# A nanobody against a RdgB/HAM1 purine NTP pyrophosphatase

## The starting design

The starting design was a 125-residue nanobody directed at a non-canonical purine NTP pyrophosphatase of the RdgB/HAM1 family, from Candidatus Lambdaproteobacteria. Nothing was measured in a lab: every structure and outcome here was computed.

Target, possibly one domain of the enzyme: MKPKRLLLITGNRGKAAEFQSLLGGLELAHKRIDLIEIQSLDAQEIGLHKAKEALSQLNEQEKLRYDAVLTDDTSLRFLSLGGFPGALVKPCLDALGPAGLANLLIDKSKEAEALCLLSLGLVKTGEVLQFEGLVPGQIGPPQGDQGFGWDAIFYPQGQNLSYAQLSSDQKNQISHRTLAVKALQAWLG

Starting nanobody, numbered sequentially rather than by an antibody scheme: DVQLVESGGGLVQPGGSLRLSCAASGRTFRLLQMGWFRQAPGKEREFVVAIRYDGKTNDAVSLEGRFTISRDNAKNTVYLQINSLRPEDTAVYYCASANAYISSRYPRESDFQYWGQGTLVTVSS

Predicted structure:
């Protein structure tokens, strides 16, 4: 009934290791599949499409081996920009860098949200369930050398430090990814 | 841990209306889907209606649109407006919460992790 053997769709070995640690008690493998991603600010729409595409690309052996696929979509939402960049944060980060991304908010409110959306595609039924972790915070000057991506400009609520100034252990206690995994674990039972 | 508390049940006459409320507390993450189930005497608990955090709804076709759900995310509260009440609507109404969006089918009882204790609605002439 509840899936026990999951296939994480990622080419990022660090992300795969992180999910393995957080989802102990489950069999978790990972595989890179170059999925077609629709263009949207809406992480739920992107994740639903990705999970269905990943299910459709499983071969017969994988359908027997795994109970579900798992995909991960990250958004950084700037509230004064109507949620932009949202799910488009990676190409924006690639084009602008962390400081350039932060400069989009010159003379605007710095309120932001970090969002992790996990999409779980069930092999037996084709059903997709989605789990979410959301951390409110502020965008500030790049600080710190830990983490990756836009971590240096995101200051989670309740902290005076950016994600990049937190240790791995400190970040993993409060991060949007950790919250999304907690929601998935609560559903798994 | 999430605690769900229903209110607003009671005795009503056929054709009347009733508004149930369910307040959630104790959460550590957003409650992505909330809904209502009901259990009539001697029957299995059945799905009534659910609403996602983004406002999208699912309702049981057999209820003919008489049940309207809404939510106030700032108050972590969901409401059920029941109109044109019939004696067969007599049941204990349970609020429930799921940690997932369920978009590809109607929600099932097993999709919900947290449950209220229920509020009784009695429809009698």
């Amino acid at each position: 009934m509840k899936p026990k053997r999951l296939l994480l769709i990622t080419g990022n070995r660090g992300k795969a290791a992180e999910f393995q640690s957080l989802l102990g008690g489950l069999e978790l493998a990972h595989k890179r599949i170059d999925l077609i991603e629709i263009q949207s600010l809406d992480a739920q729409e992107i994740g639903l499409h990705k999970a269905k595409e990943a299910l459709s690309q499983l071969n017969e052996q994988e359908k027997l081996r795994y109970d579900a696929v798992l995909t991960d979509d990250t958004s950084l939402r700037f509230l004064s920009l109507g949620g932009f960049p949202g799910a488009l944060v990676k190409p924006c980060l690639d084009a602008l860098g962390p400081a350039g991304l932060a400069n989009l908010l010159i003379d605007k409110s710095k309120e932001a949200e970090a969002l992790c959306l996990l999409s779980l595609g069930l092999v037996k039924t084709g059903e997709v369930l989605q789990f979410e972790g959301l951390v409110p915070g502020q965008i500030g000057p790049p600080q710190g050398d830990q983490g990756f991506g836009w971590d240096a400009i995101f200051y989670p609520q309740g902290q005076n430090l950016s994600y990049a100034q937190l240790s791995s252990d400190q970040k993993n206690q409060i991060s949007h990814r950790t919250l999304a995994v907690k929601a998935l674990q609560a559903w798994l039972g | 841990d999430v605690q769900l508390v229903e209110s607003g049940g009671g005795l009503v006459q056929p054709g009347g209306s009733l508004r149930l409320s369910c307040a959630a507390s104790g959460r550590t993450f957003r409650l992505l889907q909330m809904g209502w189930f009901r259990q009539a005497p001697g029957k299995e608990r059945e799905f009534v209606v659910a609403i996602r955090y983004d406002g999208k709804t699912n309702d049981a076709v057999s209820l003919e649109g008489r049940f309207t759900i809404s939510r106030d995310n700032a108050k972590n509260t969901v409401y059920l407006q029941i109109n044109s009440l019939r004696p067969e609507d007599t049941a204990v109404y349970y609020c429930a919460s799921a940690n997932a969006y369920i978009s590809s089918r109607y929600p099932r009882e097993s999709d919900f992790q947290y449950w209220g204790q229920g509020t009784l609605v009695t429809v009698s002439s």

The binder sat on a target strand running from E127 to E132 and on the helices beside it. In CDR3, A100 packed on target F131, while Y101 paired its backbone with Q130 and hydrogen-bonded to Q44. Binder R105 and R108 formed salt bridges with E127, N99 lay on A183, and Q113 lay on A186 and W187. From CDR1, R30 formed a salt bridge with target E132, and L32 packed on F131 and E132. From CDR2, R52 hydrogen-bonded to Q44.

Each trial mutated the best design so far, called the parent sequence.

## CDR3 along the strand and helices

Trial 1 made S103N in the binder, where the serine grazed target L48 and V128. With S103N, predicted binding came out far weaker than for the parent sequence. No reliable pose emerged, perhaps because the longer side chain lacked room.

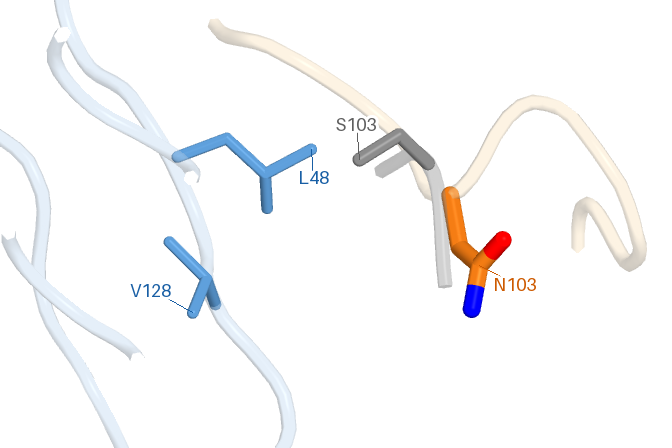
S103N near target L48 and V128, with the old side chain in gray, the new one in orange and target residues in blue. Throughout, dashed lines are the polar contacts of just the one model drawn; the description keeps to bonds found in a majority of the models.

Trial 2 combined A100S and Y101Q, replacing the alanine on target F131 and the tyrosine against Q44 and Q130. For this variant, expected binding was far weaker than the parent's. The complex could not be placed with confidence. Both mutations traded nonpolar surface for polar groups, but their effects could not be separated.

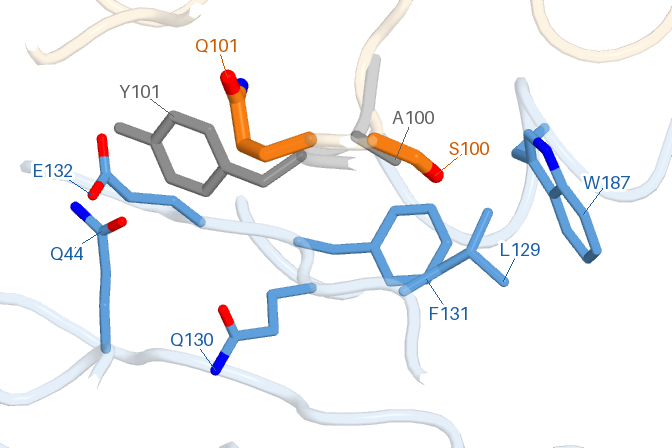
A100S and Y101Q laid onto the parent's pose, around target Q44, Q130 and F131.

Trial 3 changed the alanine on F131 alone, with A100I. After this mutation, the binder likely bound far more loosely, and its pose was uncertain. Isoleucine is nonpolar too, so its branched bulk was the probable obstacle.

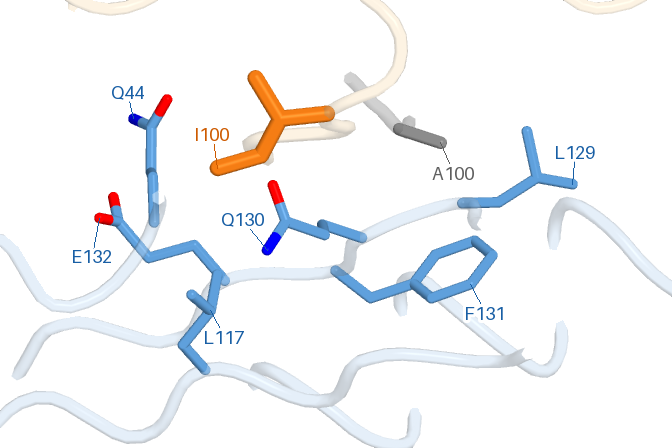
A100I beside target L129, Q130 and F131.

Trial 4 paired I102Y with S110R, at residues that only brushed target L129 and K2, respectively. Against the parent sequence, the pair was predicted to make a much poorer binder. No dependable pose remained. Tyrosine may have crowded the strand, or arginine may have been repelled by K2.

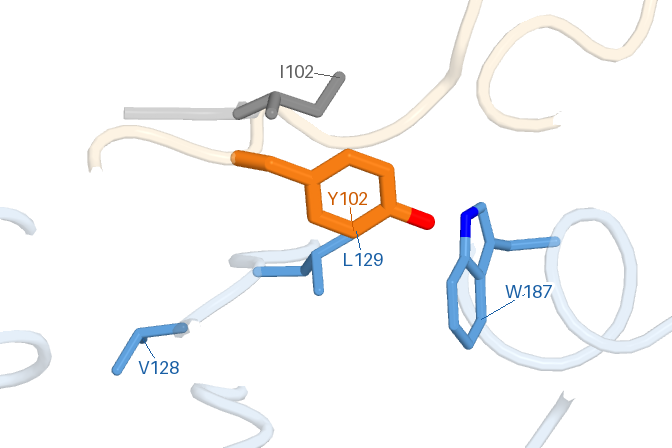
I102Y laid onto the parent's pose, near target V128, L129 and W187.

Trial 5 tried I102L at the same light contact with L129. It yielded a binder that, in the prediction, gripped the target far less firmly and had no clear pose. The two residues are isomers, which suggested that shape mattered, although so faint a contact hardly explained the size of the loss.

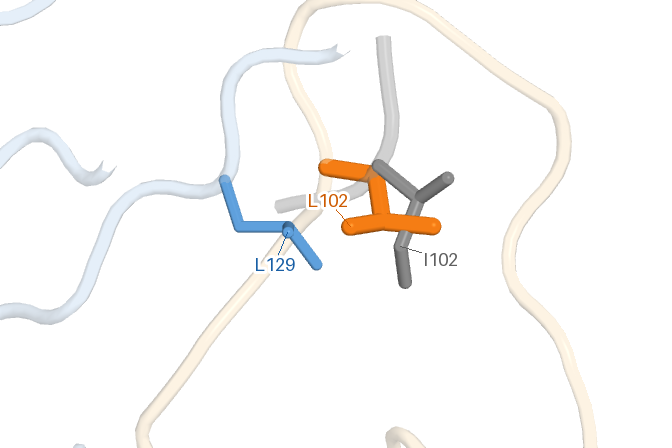
I102L next to target L129.

Trial 6 made Y114S, removing a ring that skimmed target A186. This variant might well have bound far less tightly than its parent. Its placement was unreliable. The contact offered little explanation, but the tyrosine may have supported the base of CDR3.

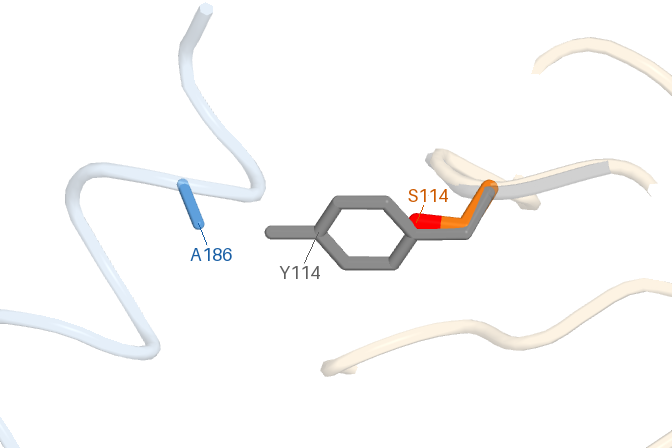
Y114S laid onto the parent's pose, near target A186.

## The ends of CDR3 and target W187

Trial 7 made A98V, at a binder residue with no consistent target contact. With A98V, predicted binding came out far stronger, and the variant became the parent sequence. The valine only grazed W187, but contacts shifted elsewhere. Binder I102 now packed on E127 and L129, and S103 hydrogen-bonded to the V128 backbone. The L32 packing on E132, the N99 packing on A183 and the R105 salt bridge were lost. Valine probably helped by reseating CDR3 along the strand.

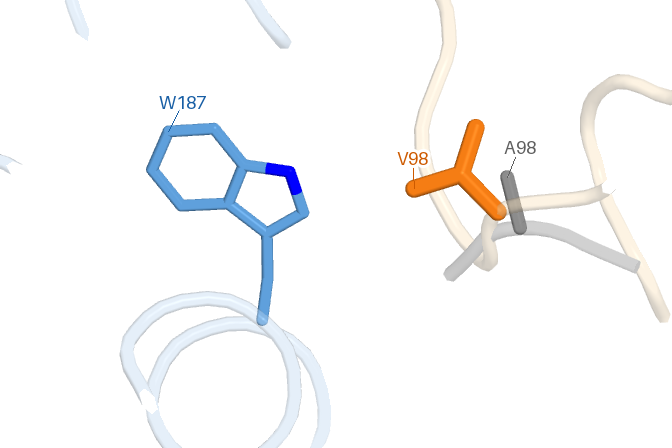
A98V near target W187.

Trial 8 made Q113L, where the glutamine packed on target A186 and W187 and hydrogen-bonded to the A186 backbone. For this variant, expected binding was far weaker than the parent's. Leucine's side chain cannot make that bond, but with no trustworthy pose the cause stayed open.

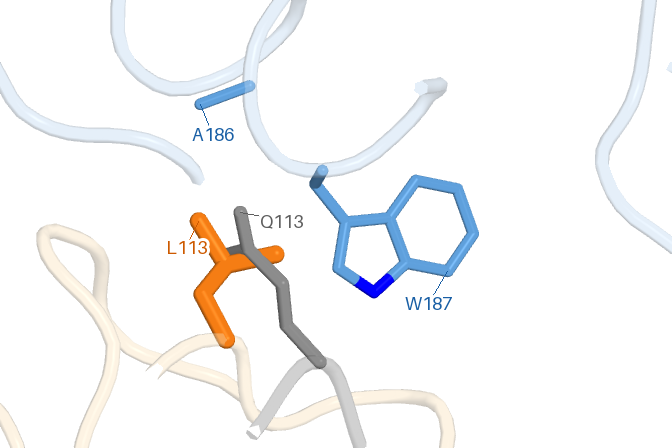
Q113L beside target A186 and W187.

Trial 9 combined N99S and D111E. Binder N99 lightly touched F131 and A183, while D111 sat near the like-charged E127 and made a backbone hydrogen bond to W187. After both mutations, the binder likely bound far more loosely, without a settled pose. Glutamate kept the negative charge on a longer arm, but shortening N99 could equally have been responsible.

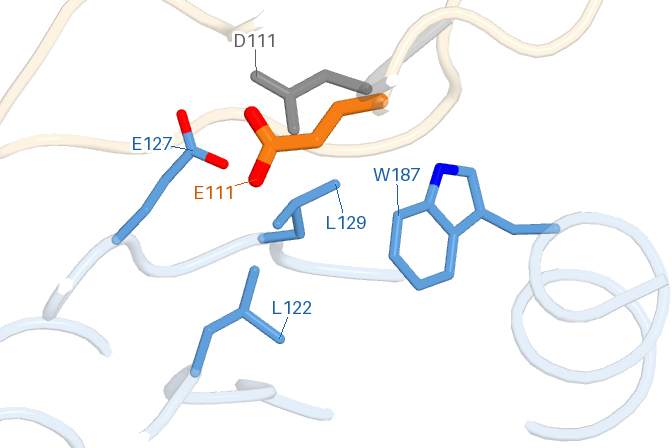
D111E laid onto the parent's pose, among target L122, E127, L129 and W187.

## The strand from V128 to E132

Trial 10 made S103D. By now the serine packed on target V128 and bonded to its backbone through both main chain and side chain. Against the parent sequence, S103D was predicted to make a much poorer binder. No convincing pose was found. Aspartate cannot donate the hydroxyl's hydrogen bond, and the similar result with asparagine suggested that size also counted.

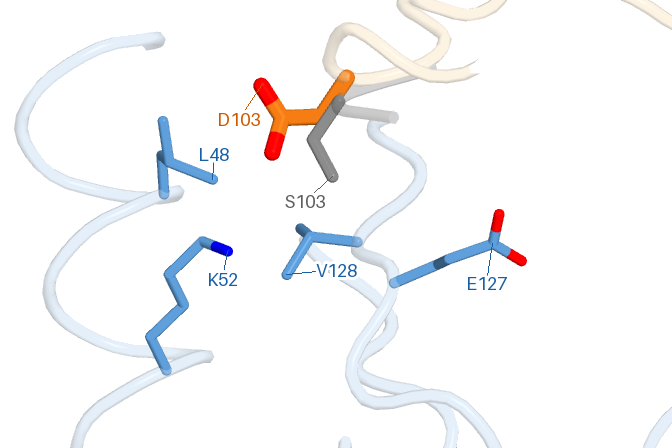
S103D near target L48, K52, E127 and V128.

Trial 11 made L32R in CDR1, where the leucine brushed target Q130 and E132. It yielded a binder modelled as gripping far less firmly, with no reliable placement. An acidic neighbor was evidently not enough to make arginine useful, and the contacts did not show why.

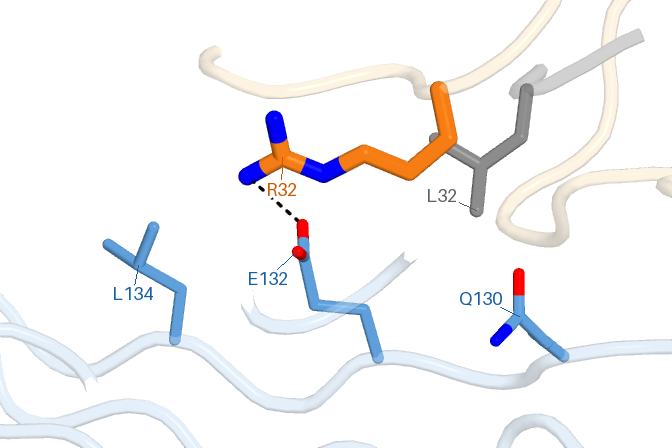
L32R near target Q130, E132 and L134.

## CDR2 and the surface between E127 and W187

Trial 12 combined Y53K with Q113L. Binder Y53 had no steady target contact, and Q113 still lay on A186 and W187. Taken together, these mutations might well have tightened binding, and both were carried forward. L113 packed on W187 but gave up the contacts with A186. Binder N99 gained a hydrogen bond to the A183 backbone and A100 gained packing on L129, while R30 lost its salt bridge. Since Q113L alone had fared badly, Y53K made the difference between the two variants. K53 had no steady target contact either, so the contacts left this rescue unexplained.

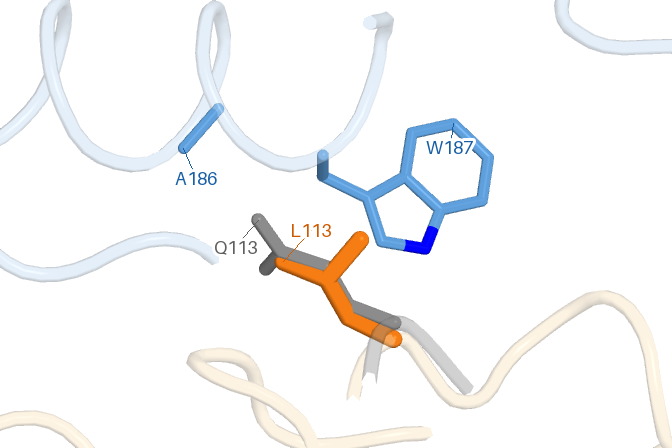
Q113L against target A186 and W187.

Trial 13 made D111H, replacing the aspartate that sat near target E127 and bonded to W187 through its backbone. With D111H, predicted binding came out about equal to the parent's, and the mutation was not kept. Histidine retained the backbone bond and added a hydrogen bond to E127. Binder I102 lost its packing on E127, however, and R108 lost its packing on T125. Removing the charge clash apparently was not sufficient.

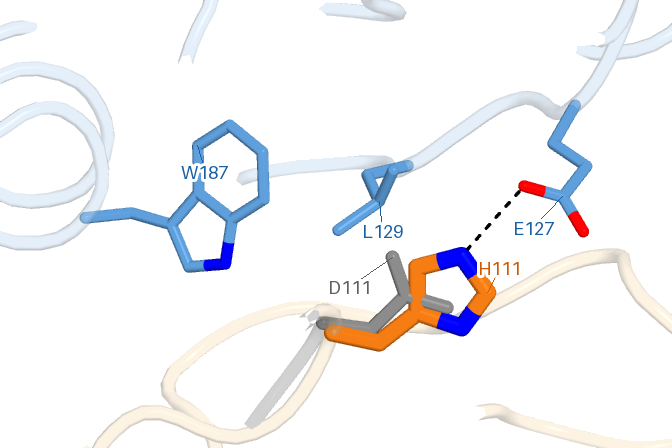
D111H among target E127, L129 and W187.

Trial 14 replaced the same aspartate with D111F. For this variant, expected binding was stronger, and it became the parent sequence. The ring packed on target L122, E127, L129 and W187, and the backbone bond survived. Binder S104 gained a hydrogen bond to E127 and R108 gained packing there, while the same two contacts were lost as with histidine. Both mutations removed the charge, so phenylalanine's advantage probably came from covering this largely hydrophobic patch.

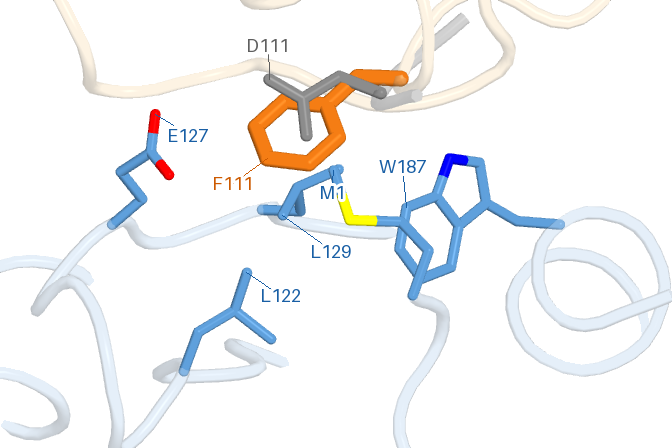
D111F among target L122, E127, L129 and W187.

## The margins near Q44 and E127

Trial 15 made D54N in CDR2, where the aspartate grazed target Q44. After D54N, the binder likely bound as before, and the parent was retained. Asparagine made the same faint contact, suggesting that charge mattered little here.

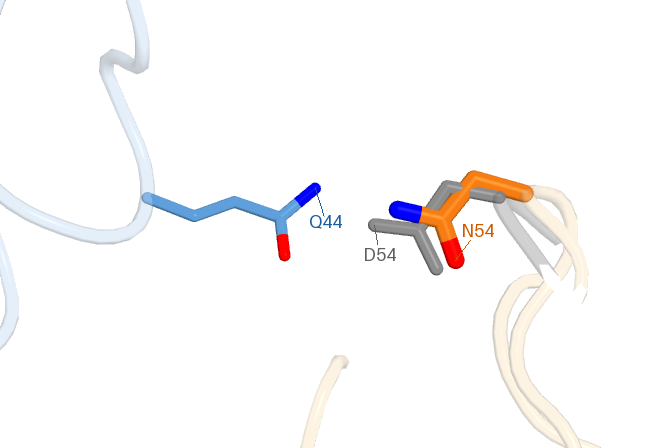
D54N near target Q44.

Trial 16 combined V98I and S104E. Binder V98 brushed W187, and S104 packed on and hydrogen-bonded to E127. Against the parent sequence, the pair was predicted to leave binding essentially unchanged, and neither mutation was kept. I98 packed on W187, and E104 stayed against E127 but exchanged the hydrogen bond for a salt bridge with target K52. The packing of A100 on L129 and of R108 on E127 disappeared, so gains and losses may have cancelled.

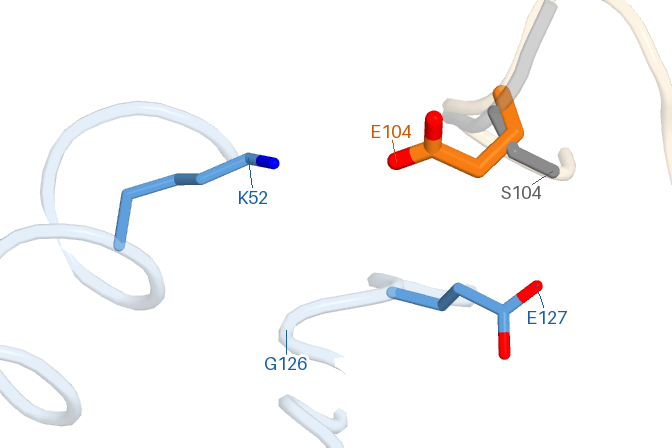
S104E near target K52, G126 and E127.

Trial 17 made I102D, at the isoleucine packed on target L129. It yielded a binder expected to grip far less firmly, with no credible pose. A charge against leucine was probably costly, though the earlier result with I102L implied that being hydrophobic was not enough either.

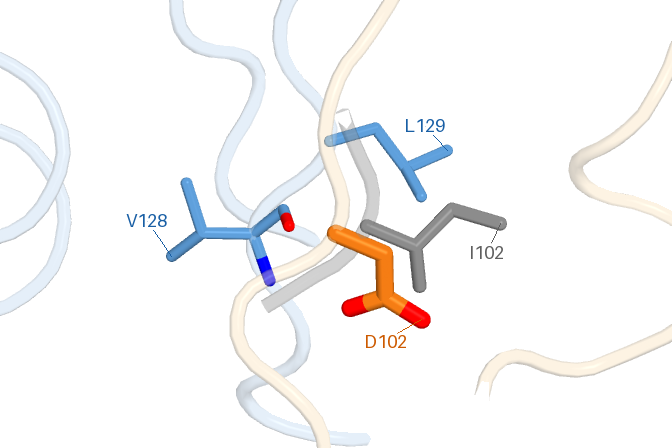
I102D beside target V128 and L129.

## What the target wants

The best design came from trial 14 and carried Y53K, A98V, Q113L and D111F. It had a confidently modelled interface and was predicted to bind far better than the starting design.

Final nanobody: DVQLVESGGGLVQPGGSLRLSCAASGRTFRLLQMGWFRQAPGKEREFVVAIRKDGKTNDAVSLEGRFTISRDNAKNTVYLQINSLRPEDTAVYYCASVNAYISSRYPRESFFLYWGQGTLVTVSS

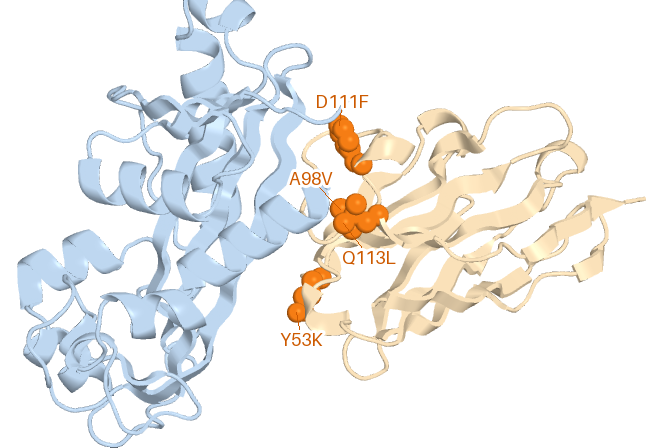
The final complex, with the target in pale blue, the binder in pale orange and the side chains that differ from the start as orange spheres.

The predictions favored a CDR3 fitted closely to the target's strand, with the backbones of binder Y101 and S103 bonded to Q130 and V128. They favored a small alanine at 100 against L129 and F131, isoleucine at 102 on L129, and serine at 103. Binder S104 and R108 met target E127, R52 and Y101 met Q44, and N99 bonded to A183, though none of these was tested alone.

Around target W187, the predictions favored nonpolar side chains: valine at 98, apparently to position the loop, and phenylalanine at 111 to cover L122, L129 and W187. Leucine at 113 was favored only alongside K53.

The changes to avoid were bulk at 100, larger polar residues at 103, leucine or aspartate at 102, arginine at 32 and serine at 114. Several of those positions barely met the target when mutated, so a light contact was no sign that a residue could be freely replaced.